The surface this antibody Fv came to cover was a mostly helical face, edged by loops, on the Myb-like domain of human Myb/SANT-like DNA-binding domain-containing protein 1. Every structure and binding outcome here was computed, and none was measured.

The target sequence: RNWTDAEMRGLMLVWEEFFDELKQTKRNAKVYEKMASKLFEMTGERRLGEEIKIKITNMTFQYRKLKCMTDSESAPPDWPYYLAID

The starting Fv: VH: QVQLVQSGAEVKKPGASVKVSCKASGYTFILYEMNWVRQATGQGLEWMGWMLPIFGTTGYAQKFQGRVTMTRNTSISTAYMELSSLRSEDTAVYYCARGLGFPFSREGFAMGVWGQGTTVTVSS VL: QSVLTQPPSVSAAPGQKVTISCSGSSSNIGRFDVYWYQQLPGTAPKLLIYSNNKRPSGIPDRFSGSKSGTSATLGITGLQTGDEADYYCGTLDISLRLSTVFGGGTKLTVL

Structure prediction before any mutation:
Amino acid sequence: RNWTDAEMRGLMLVWEEFFDELKQTKRNAKVYEKMASKLFEMTGERRLGEEIKIKITNMTFQYRKLKCMTDSESAPPDWPYYLAID
Amino acid sequence: QVQLVQSGAEVKKPGASVKVSCKASGYTFILYEMNWVRQATGQGLEWMGWMLPIFGTTGYAQKFQGRVTMTRNTSISTAYMELSSLRSEDTAVYYCARGLGFPFSREGFAMGVWGQGTTVTVSS
Amino acid sequence: QSVLTQPPSVSAAPGQKVTISCSGSSSNIGRFDVYWYQQLPGTAPKLLIYSNNKRPSGIPDRFSGSKSGTSATLGITGLQTGDEADYYCGTLDISLRLSTVFGGGTKLTVL
């Protein structure tokens, strides 16, 4: 149920690998299924593509919320994964 | 002016615990991965774990699982590493290290900004 | 026993070139990006190379990185006495649940 250490690190790698494909694909359920397969290859933990999508969506929402609260000293670099999910 | 400033040196007895702090400045604390790495005198670098401050998610190297706890206080931009049941083998310099870029990018795994180190000495 | 193997030391004269190897396996270097860190005596490590061959801002182009198969190499040209330091490679390892692993370190001496 909870995401393990390895799953979180694996998700970061898989998200980066599939970023462009997610950005370019309107019906992205199959992309998330590929990501889940890759994550299983890396971690041995099975996840549904839908679970991957939900996790990424939640992290992206949290990031966007907090980016709006970012202090003036650091306008962070563009976070390309943030834009691809929305 | 991105900076990580760690707490001062500690002397501890075996069986005690130590908690090292790492105060971040010059950037948005919660948006970057924080790692902890230690180095015994004359030895190489040893990764202890990471923490993702935005979610509070942690991952620990298996060697430290059960003895290490990594936390943060986002209101003061400070990360903490606590190591319990100390032994003489835990005598080392402990570093915090921030990812170069945001999480979920190749740059995020690179440790681009390092604290000055905190010497922890475990002796009777 | 370090997961990543580096030579314990290398040396060369000022102005020359040196390479430092980092040997791993399909569980680490064969899958993931390699990073290199410089640690000057008495100081914290500093990132030299990320993502196999990229330099962060402020690192001169005489430092270079490459990766082939399960091995990585740090190259340093135009050696200076200020380059005397310990050098560490690092990467992720899938067999260690995606932990970060470091090589044992290489001491560079500039003669």

I will prefix the binder's heavy-chain residues with H: and its light-chain residues with L:, leaving target residues bare. Numbering runs sequentially along each chain. Each step was compared with the working design, the best one up to that point.

## Step 1: Both CDR3 loops

Taken together, H:R106K, L:S99E and L:T100Q appeared to disfavor predicted binding and were dropped. They kept a positive charge in CDR-H3 and brought an acid and an amide into CDR-L3. Neither the starting design nor this variant could be placed reliably on the target, so contacts offered no explanation.

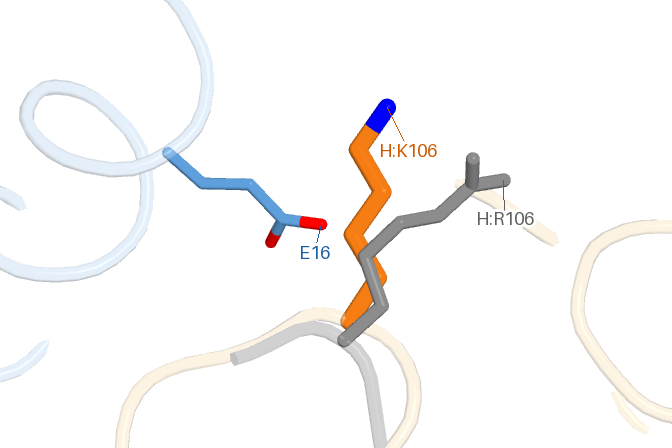
H:R106K with target E16, showing the old side chain in gray, the new one in orange and the target residue in blue. These views use one predicted model apiece and draw its polar contacts as dashes; the text follows the consensus of the predictions, so the two can differ.

## Step 2: Heavy position 50

There was reason to expect that H:W50E made binding weaker. It exchanged a broad aromatic ring in CDR-H2 for a small, negatively charged side chain. The binding mode was uncertain before and after, and the starting design stayed.

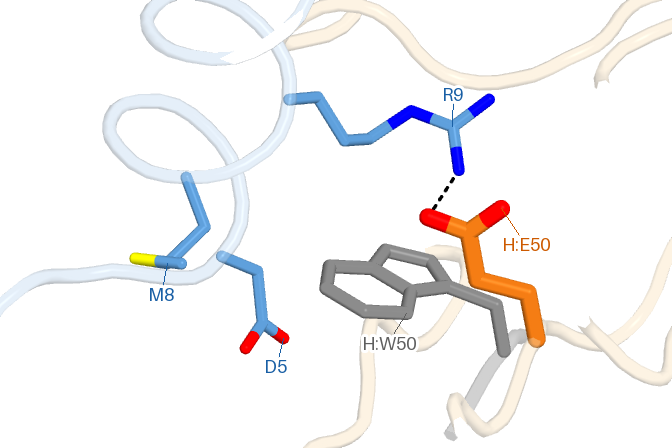
H:W50E with target D5, M8 and R9.

## Step 3: Light position 92

The L:L92A change hurt predicted binding and was discarded. It trimmed a CDR-L3 leucine to a methyl group, but without a dependable model of either complex, I cannot tie the loss to any contact.

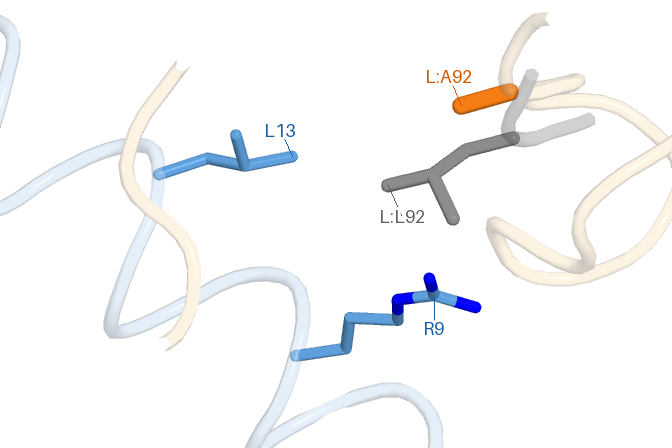
L:L92A with target R9 and L13.

## Step 4: Heavy position 57

Taken on its own, H:T57M appeared to favor predicted binding by a large margin, and it entered the working design. The Fv now took up a defined position, with this CDR-H2 methionine against target M8. Methionine is longer and less polar than threonine, so it plausibly reached a hydrophobic surface that helped anchor the loop.

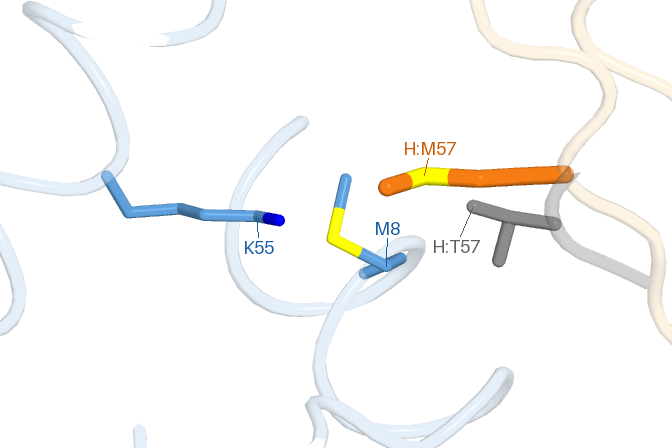
H:T57M with target M8 and K55.

## Step 5: An arginine and a tyrosine

There was reason to expect that H:F102R with L:I94Y made binding neither stronger nor weaker, and neither was kept. In CDR-H3, H:F102 had rested on D78, whereas arginine formed salt bridges to D78 and E16. In CDR-L3, tyrosine preserved isoleucine's contact with M42 and hydrogen-bonded to the E41 backbone. However, H:F104 left W15 and M59, which may have offset those gains.

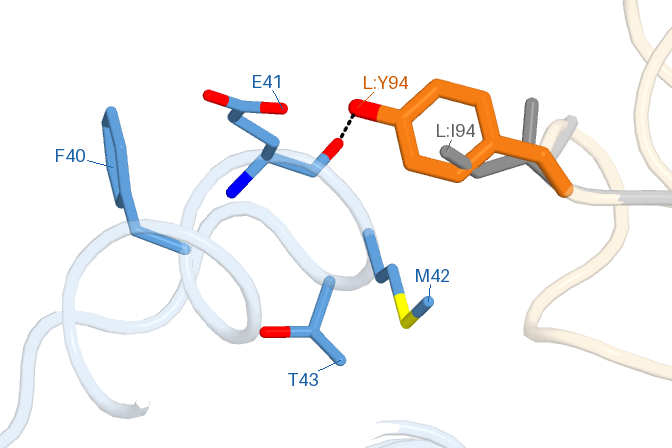
L:I94Y with target F40, E41, M42 and T43.

## Step 6: Heavy positions 50 and 103

The H:W50H and H:P103V changes were jointly neutral for predicted binding. Tryptophan had covered D5, M8 and R9, while the smaller histidine kept only R9, adding a hydrogen bond. Valine lay against M12 and W79, where proline had only grazed M12 and Y81. One loop's gain perhaps balanced the other's loss, and the working design stood.

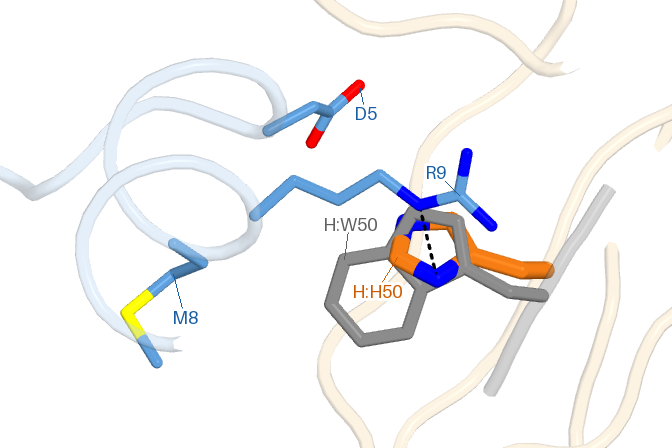
H:W50H with target D5, M8 and R9.

## Step 7: Smaller CDR3 side chains

Taken together, H:L100P, H:R106S and L:R97G appeared to disfavor predicted binding and were rejected. Serine lost the hold of H:R106 on E16, and glycine kept little of the contact between L:R97 and A6. Proline, replacing an unengaged leucine, merely brushed L13 and E16. The Fv shifted and H:F104 came off M12 and W15, but no single substitution could be blamed.

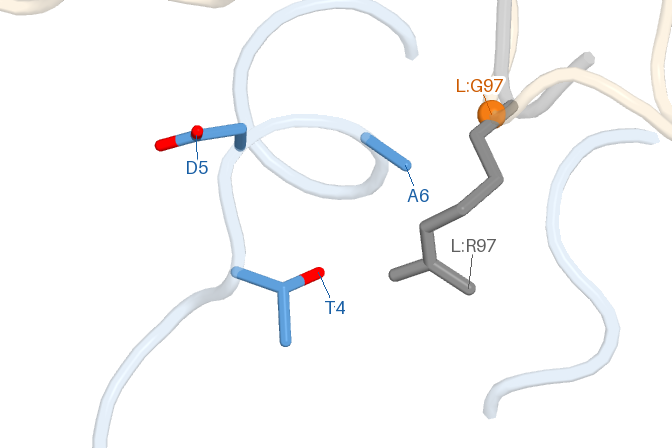
L:R97G with target T4, D5 and A6.

## Step 8: Light position 94

There was reason to expect that L:I94V left binding about as strong as before. Valine, one carbon smaller than isoleucine, still sat against M42, suggesting that this contact tolerated a change in size. Isoleucine stayed.

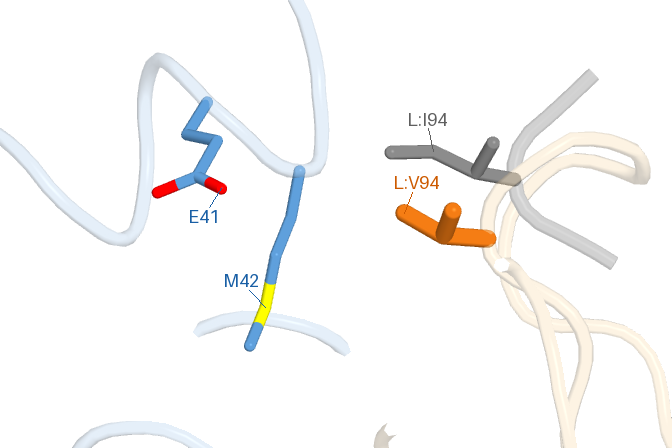
L:I94V with target E41 and M42.

## Step 9: Heavy positions 100 and 103

The H:L100R and H:P103F changes helped predicted binding greatly, and both were carried forward. Leucine had made no lasting contact, but arginine lay along M12, hydrogen-bonded to its backbone and formed a salt bridge with E16. Phenylalanine replaced proline's glancing contacts with packing against W15, T60, Y63 and I85. CDR-H3 now matched an acid with a base and an aromatic patch with a ring, a plausible reason for the gain, though their shares could not be separated.

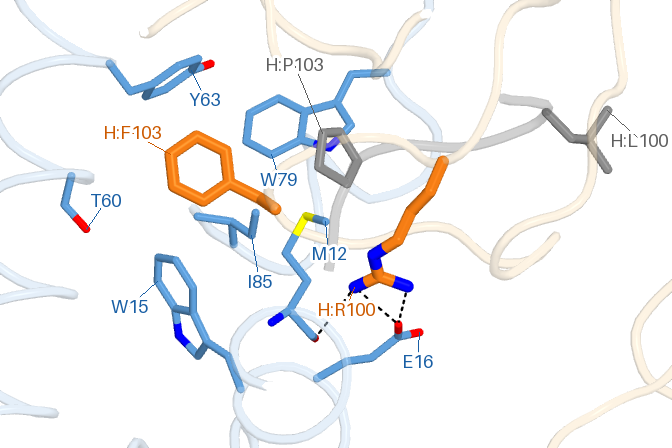
H:P103F and H:L100R, with the old binder laid onto the new pose, and target M12, W15, E16, T60, Y63, W79 and I85.

## Step 10: Heavy position 105

Taken on its own, H:S105W appeared neutral for predicted binding and was not adopted. Serine had hardly reached E16, whereas tryptophan spread over W15, E16, F19 and A84. Its neighbor H:F104 lost W15 and E16, so the new ring seemingly took over surface that was already covered.

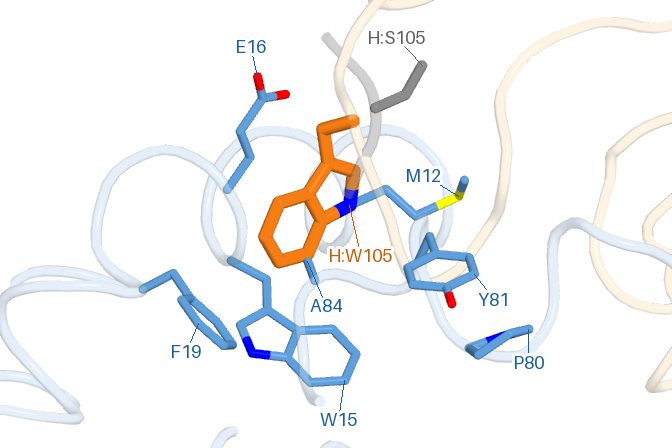
H:S105W with target M12, W15, E16, F19, P80, Y81 and A84.

## Step 11: Light position 94 again

There was reason to expect that L:I94V, now on the updated working design, made binding neither stronger nor weaker. This time valine only skimmed M42, which suggested that isoleucine's closer fit contributed little. The working design was unchanged.

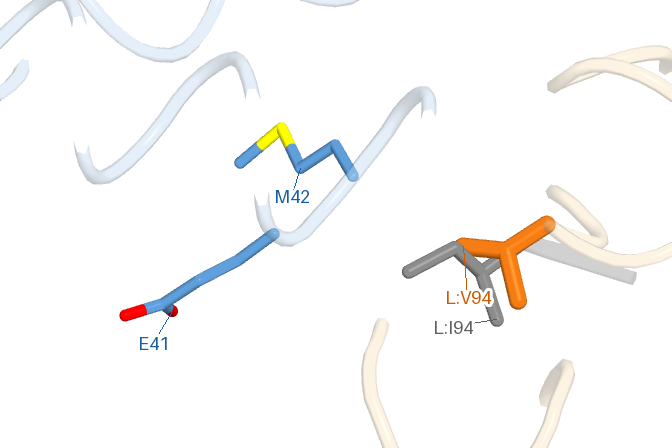
L:I94V alongside target E41 and M42.

## Step 12: Heavy positions 103 and 106

The H:F103P and H:R106S changes were neutral for predicted binding and were set aside. The restored proline kept W15 and found W79, giving up T60, Y63 and I85. Serine lost arginine's contact, by then with Y81. New hydrogen bonds from H:T28 to S72, S74 and A75 may have compensated. In this setting, with H:R100 present, the phenylalanine seemed dispensable.

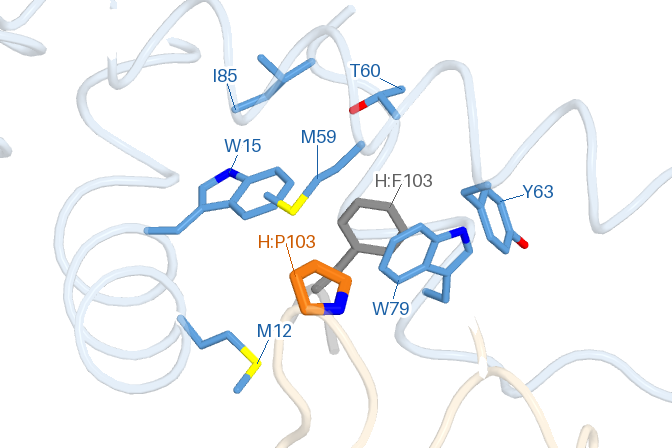
H:F103P with target M12, W15, M59, T60, Y63, W79 and I85.

## Step 13: Heavy-chain aromatics

Taken together, H:W50E, H:F55G and H:F109W appeared to disfavor predicted binding severely, and none was kept. Glutamate gained a salt bridge to R9, but it lost tryptophan's packing on M8 and M12 and sat near the like-charged D5. Glycine gave up phenylalanine's contacts with M8 and Q62, while H:W109 retained R9, M12 and L13. Uncovering M8 and crowding acids together were plausible causes, consistent with the result for H:W50E alone in step 2.

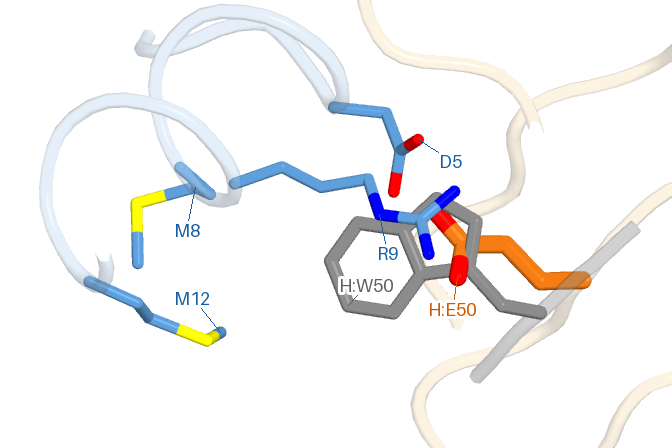
H:W50E with target D5, M8, R9 and M12.

## Step 14: A serine and two prolines

There was reason to expect that H:T28S, H:G101P and H:F103P together left binding much the same. In CDR-H1, serine just reached K67, where threonine had lacked a regular partner. Neither H:G101 nor H:P101 engaged the target. H:P103 kept Y63 but traded W15, T60 and I85 for P77 and W79. The Fv moved, apparently into a comparable arrangement, and the set was not retained.

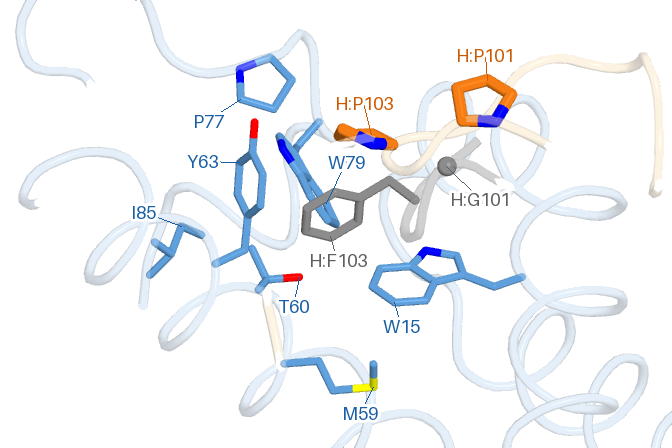
H:F103P and H:G101P with target W15, M59, T60, Y63, P77, W79 and I85.

## Step 15: Heavy positions 52, 54 and 102

The H:L52A, H:I54L and H:F102W changes were neutral for predicted binding and went no further. Alanine lost leucine's contacts with M8 and M12, while tryptophan added M8 to phenylalanine's M12 and M59, so bulk in one loop may have replaced bulk in another. H:L54 stayed on L66 and swapped Q62 for Y63. Elsewhere, H:R100 lost its salt bridge to E16.

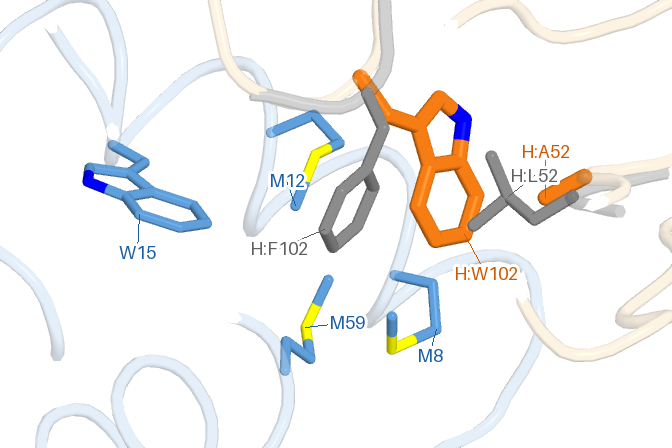
H:F102W and H:L52A with target M8, M12, W15 and M59.

## Step 16: Changes across three loops

Taken together, H:L31N, H:R100L and L:I94V appeared neutral for predicted binding, so the working design stood. Asparagine replaced packing on Y63 and W79 with a hydrogen bond to Y63, and valine loosened the M42 contact. H:L100 lost arginine's hold on M12 and E16, and the Fv shifted. The contacts did not readily explain why this cost so little, but the arginine seemed replaceable in this combination, which retained H:F103.

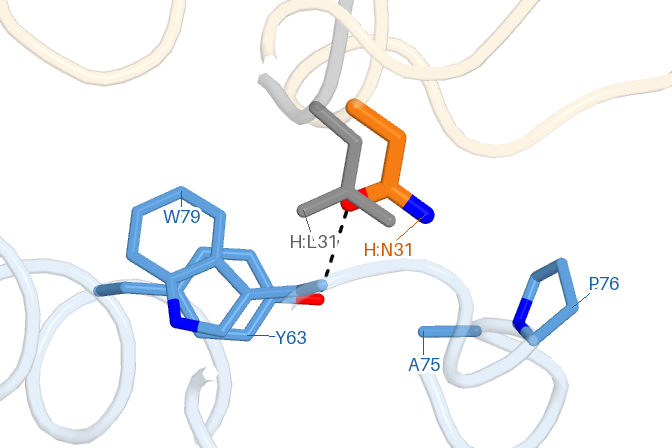
H:L31N with target Y63, A75, P76 and W79.

## Step 17: Heavy positions 26, 50 and 57

There was reason to expect that H:G26N, H:W50Y and H:M57I made binding stronger, and all three joined the working design. Tyrosine gave up tryptophan's M8 and M12 but stayed against D5 and R9, hydrogen-bonding to both the side chain and backbone of D5. Isoleucine also settled on D5, whereas methionine had by then covered W3, T4 and M8. Neither H:G26 nor H:N26 held the target. A ring bearing a hydroxyl plausibly suited this polar spot, although no variant isolated its effect.

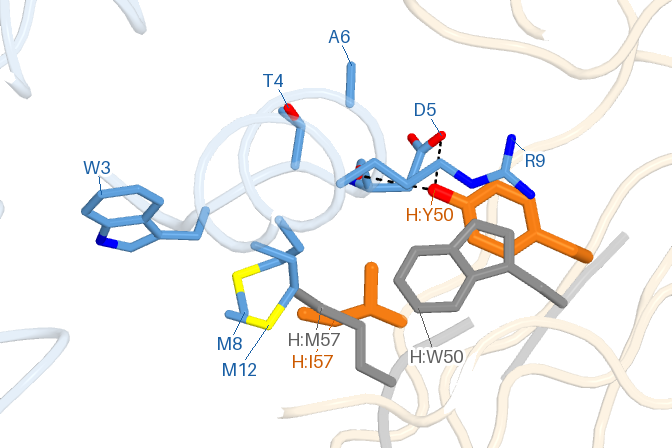
H:W50Y and H:M57I with target W3, T4, D5, A6, M8, R9 and M12.

## Step 18: Heavy positions 58, 104 and 105

The H:T58R, H:F104Y and H:S105K changes hurt predicted binding badly and were discarded. Arginine, like threonine, only grazed D5. Lysine went well beyond serine's faint touch on E16, engaging E16 and Y81 and forming a salt bridge to D20. But tyrosine left phenylalanine's site on W15, E16 and F19 for P76, W79 and P80, and in the shifted complex H:Y50 lost D5 entirely. Those losses probably outweighed the new polar contacts.

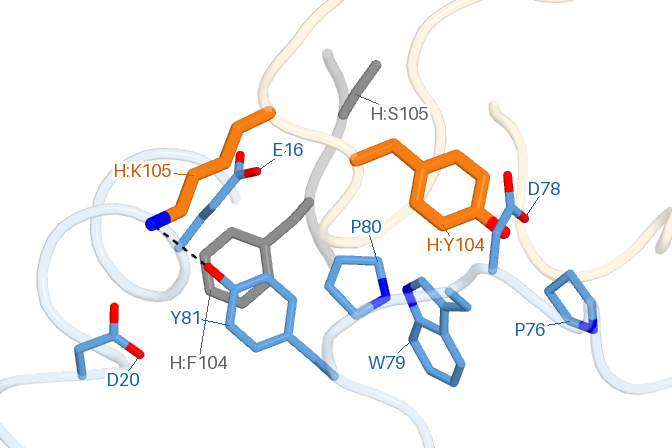
H:F104Y and H:S105K, with the old binder laid onto the new pose, and target E16, D20, P76, D78, W79, P80 and Y81.

## The resulting design

The best design overall came from step 17: VH: QVQLVQSGAEVKKPGASVKVSCKASNYTFILYEMNWVRQATGQGLEWMGYMLPIFGITGYAQKFQGRVTMTRNTSISTAYMELSSLRSEDTAVYYCARGRGFFFSREGFAMGVWGQGTTVTVSS VL: QSVLTQPPSVSAAPGQKVTISCSGSSSNIGRFDVYWYQQLPGTAPKLLIYSNNKRPSGIPDRFSGSKSGTSATLGITGLQTGDEADYYCGTLDISLRLSTVFGGGTKLTVL

It differed from the start by H:G26N, H:W50Y, H:T57I, H:L100R and H:P103F. Its predicted binding was far better, although confidence in the modelled interface was only moderate.

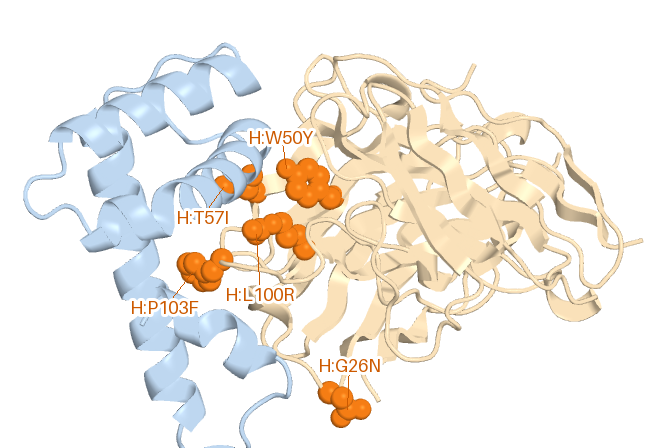
The whole final complex, with the target in pale blue, the binder in pale orange and side chains that differ from the start as orange spheres.

So what did this target want? The predictions favored broad hydrophobic coverage from CDR-H3, with H:F102 on M8, M12 and M59, H:F103 on W15, M59 and Y63, H:F104 on W15, E16 and F19, and H:F109 on R9 and L13. H:R100 supplied a positive charge for E16. It and H:F103 brought a large gain together, though each could be reverted, amid other substitutions, while the other remained.

In CDR-H2, the predictions favored a ring at position 50, with tyrosine bonding to D5 in the best design, and a nonpolar methionine or isoleucine at 57. H:L52 and H:F55 covered M8. Around this center, H:E33, L:T100 and the backbone of L:L98 gave R9 polar partners, while nonpolar side chains lined the rim: H:I30 and H:L31 on L66, L:F32 on L13, and the tolerant L:I94 on M42.

The predictions disfavored glutamate at heavy position 50, alanine at light position 92, and the combinations that cut contacting side chains down to glycine or pulled H:Y50 off D5. Extra bulk or salt bridges tended to earn nothing when existing packing was displaced, so the favored binder kept the target's methionines and aromatic rings covered while meeting D5, R9 and E16 with complementary polar groups.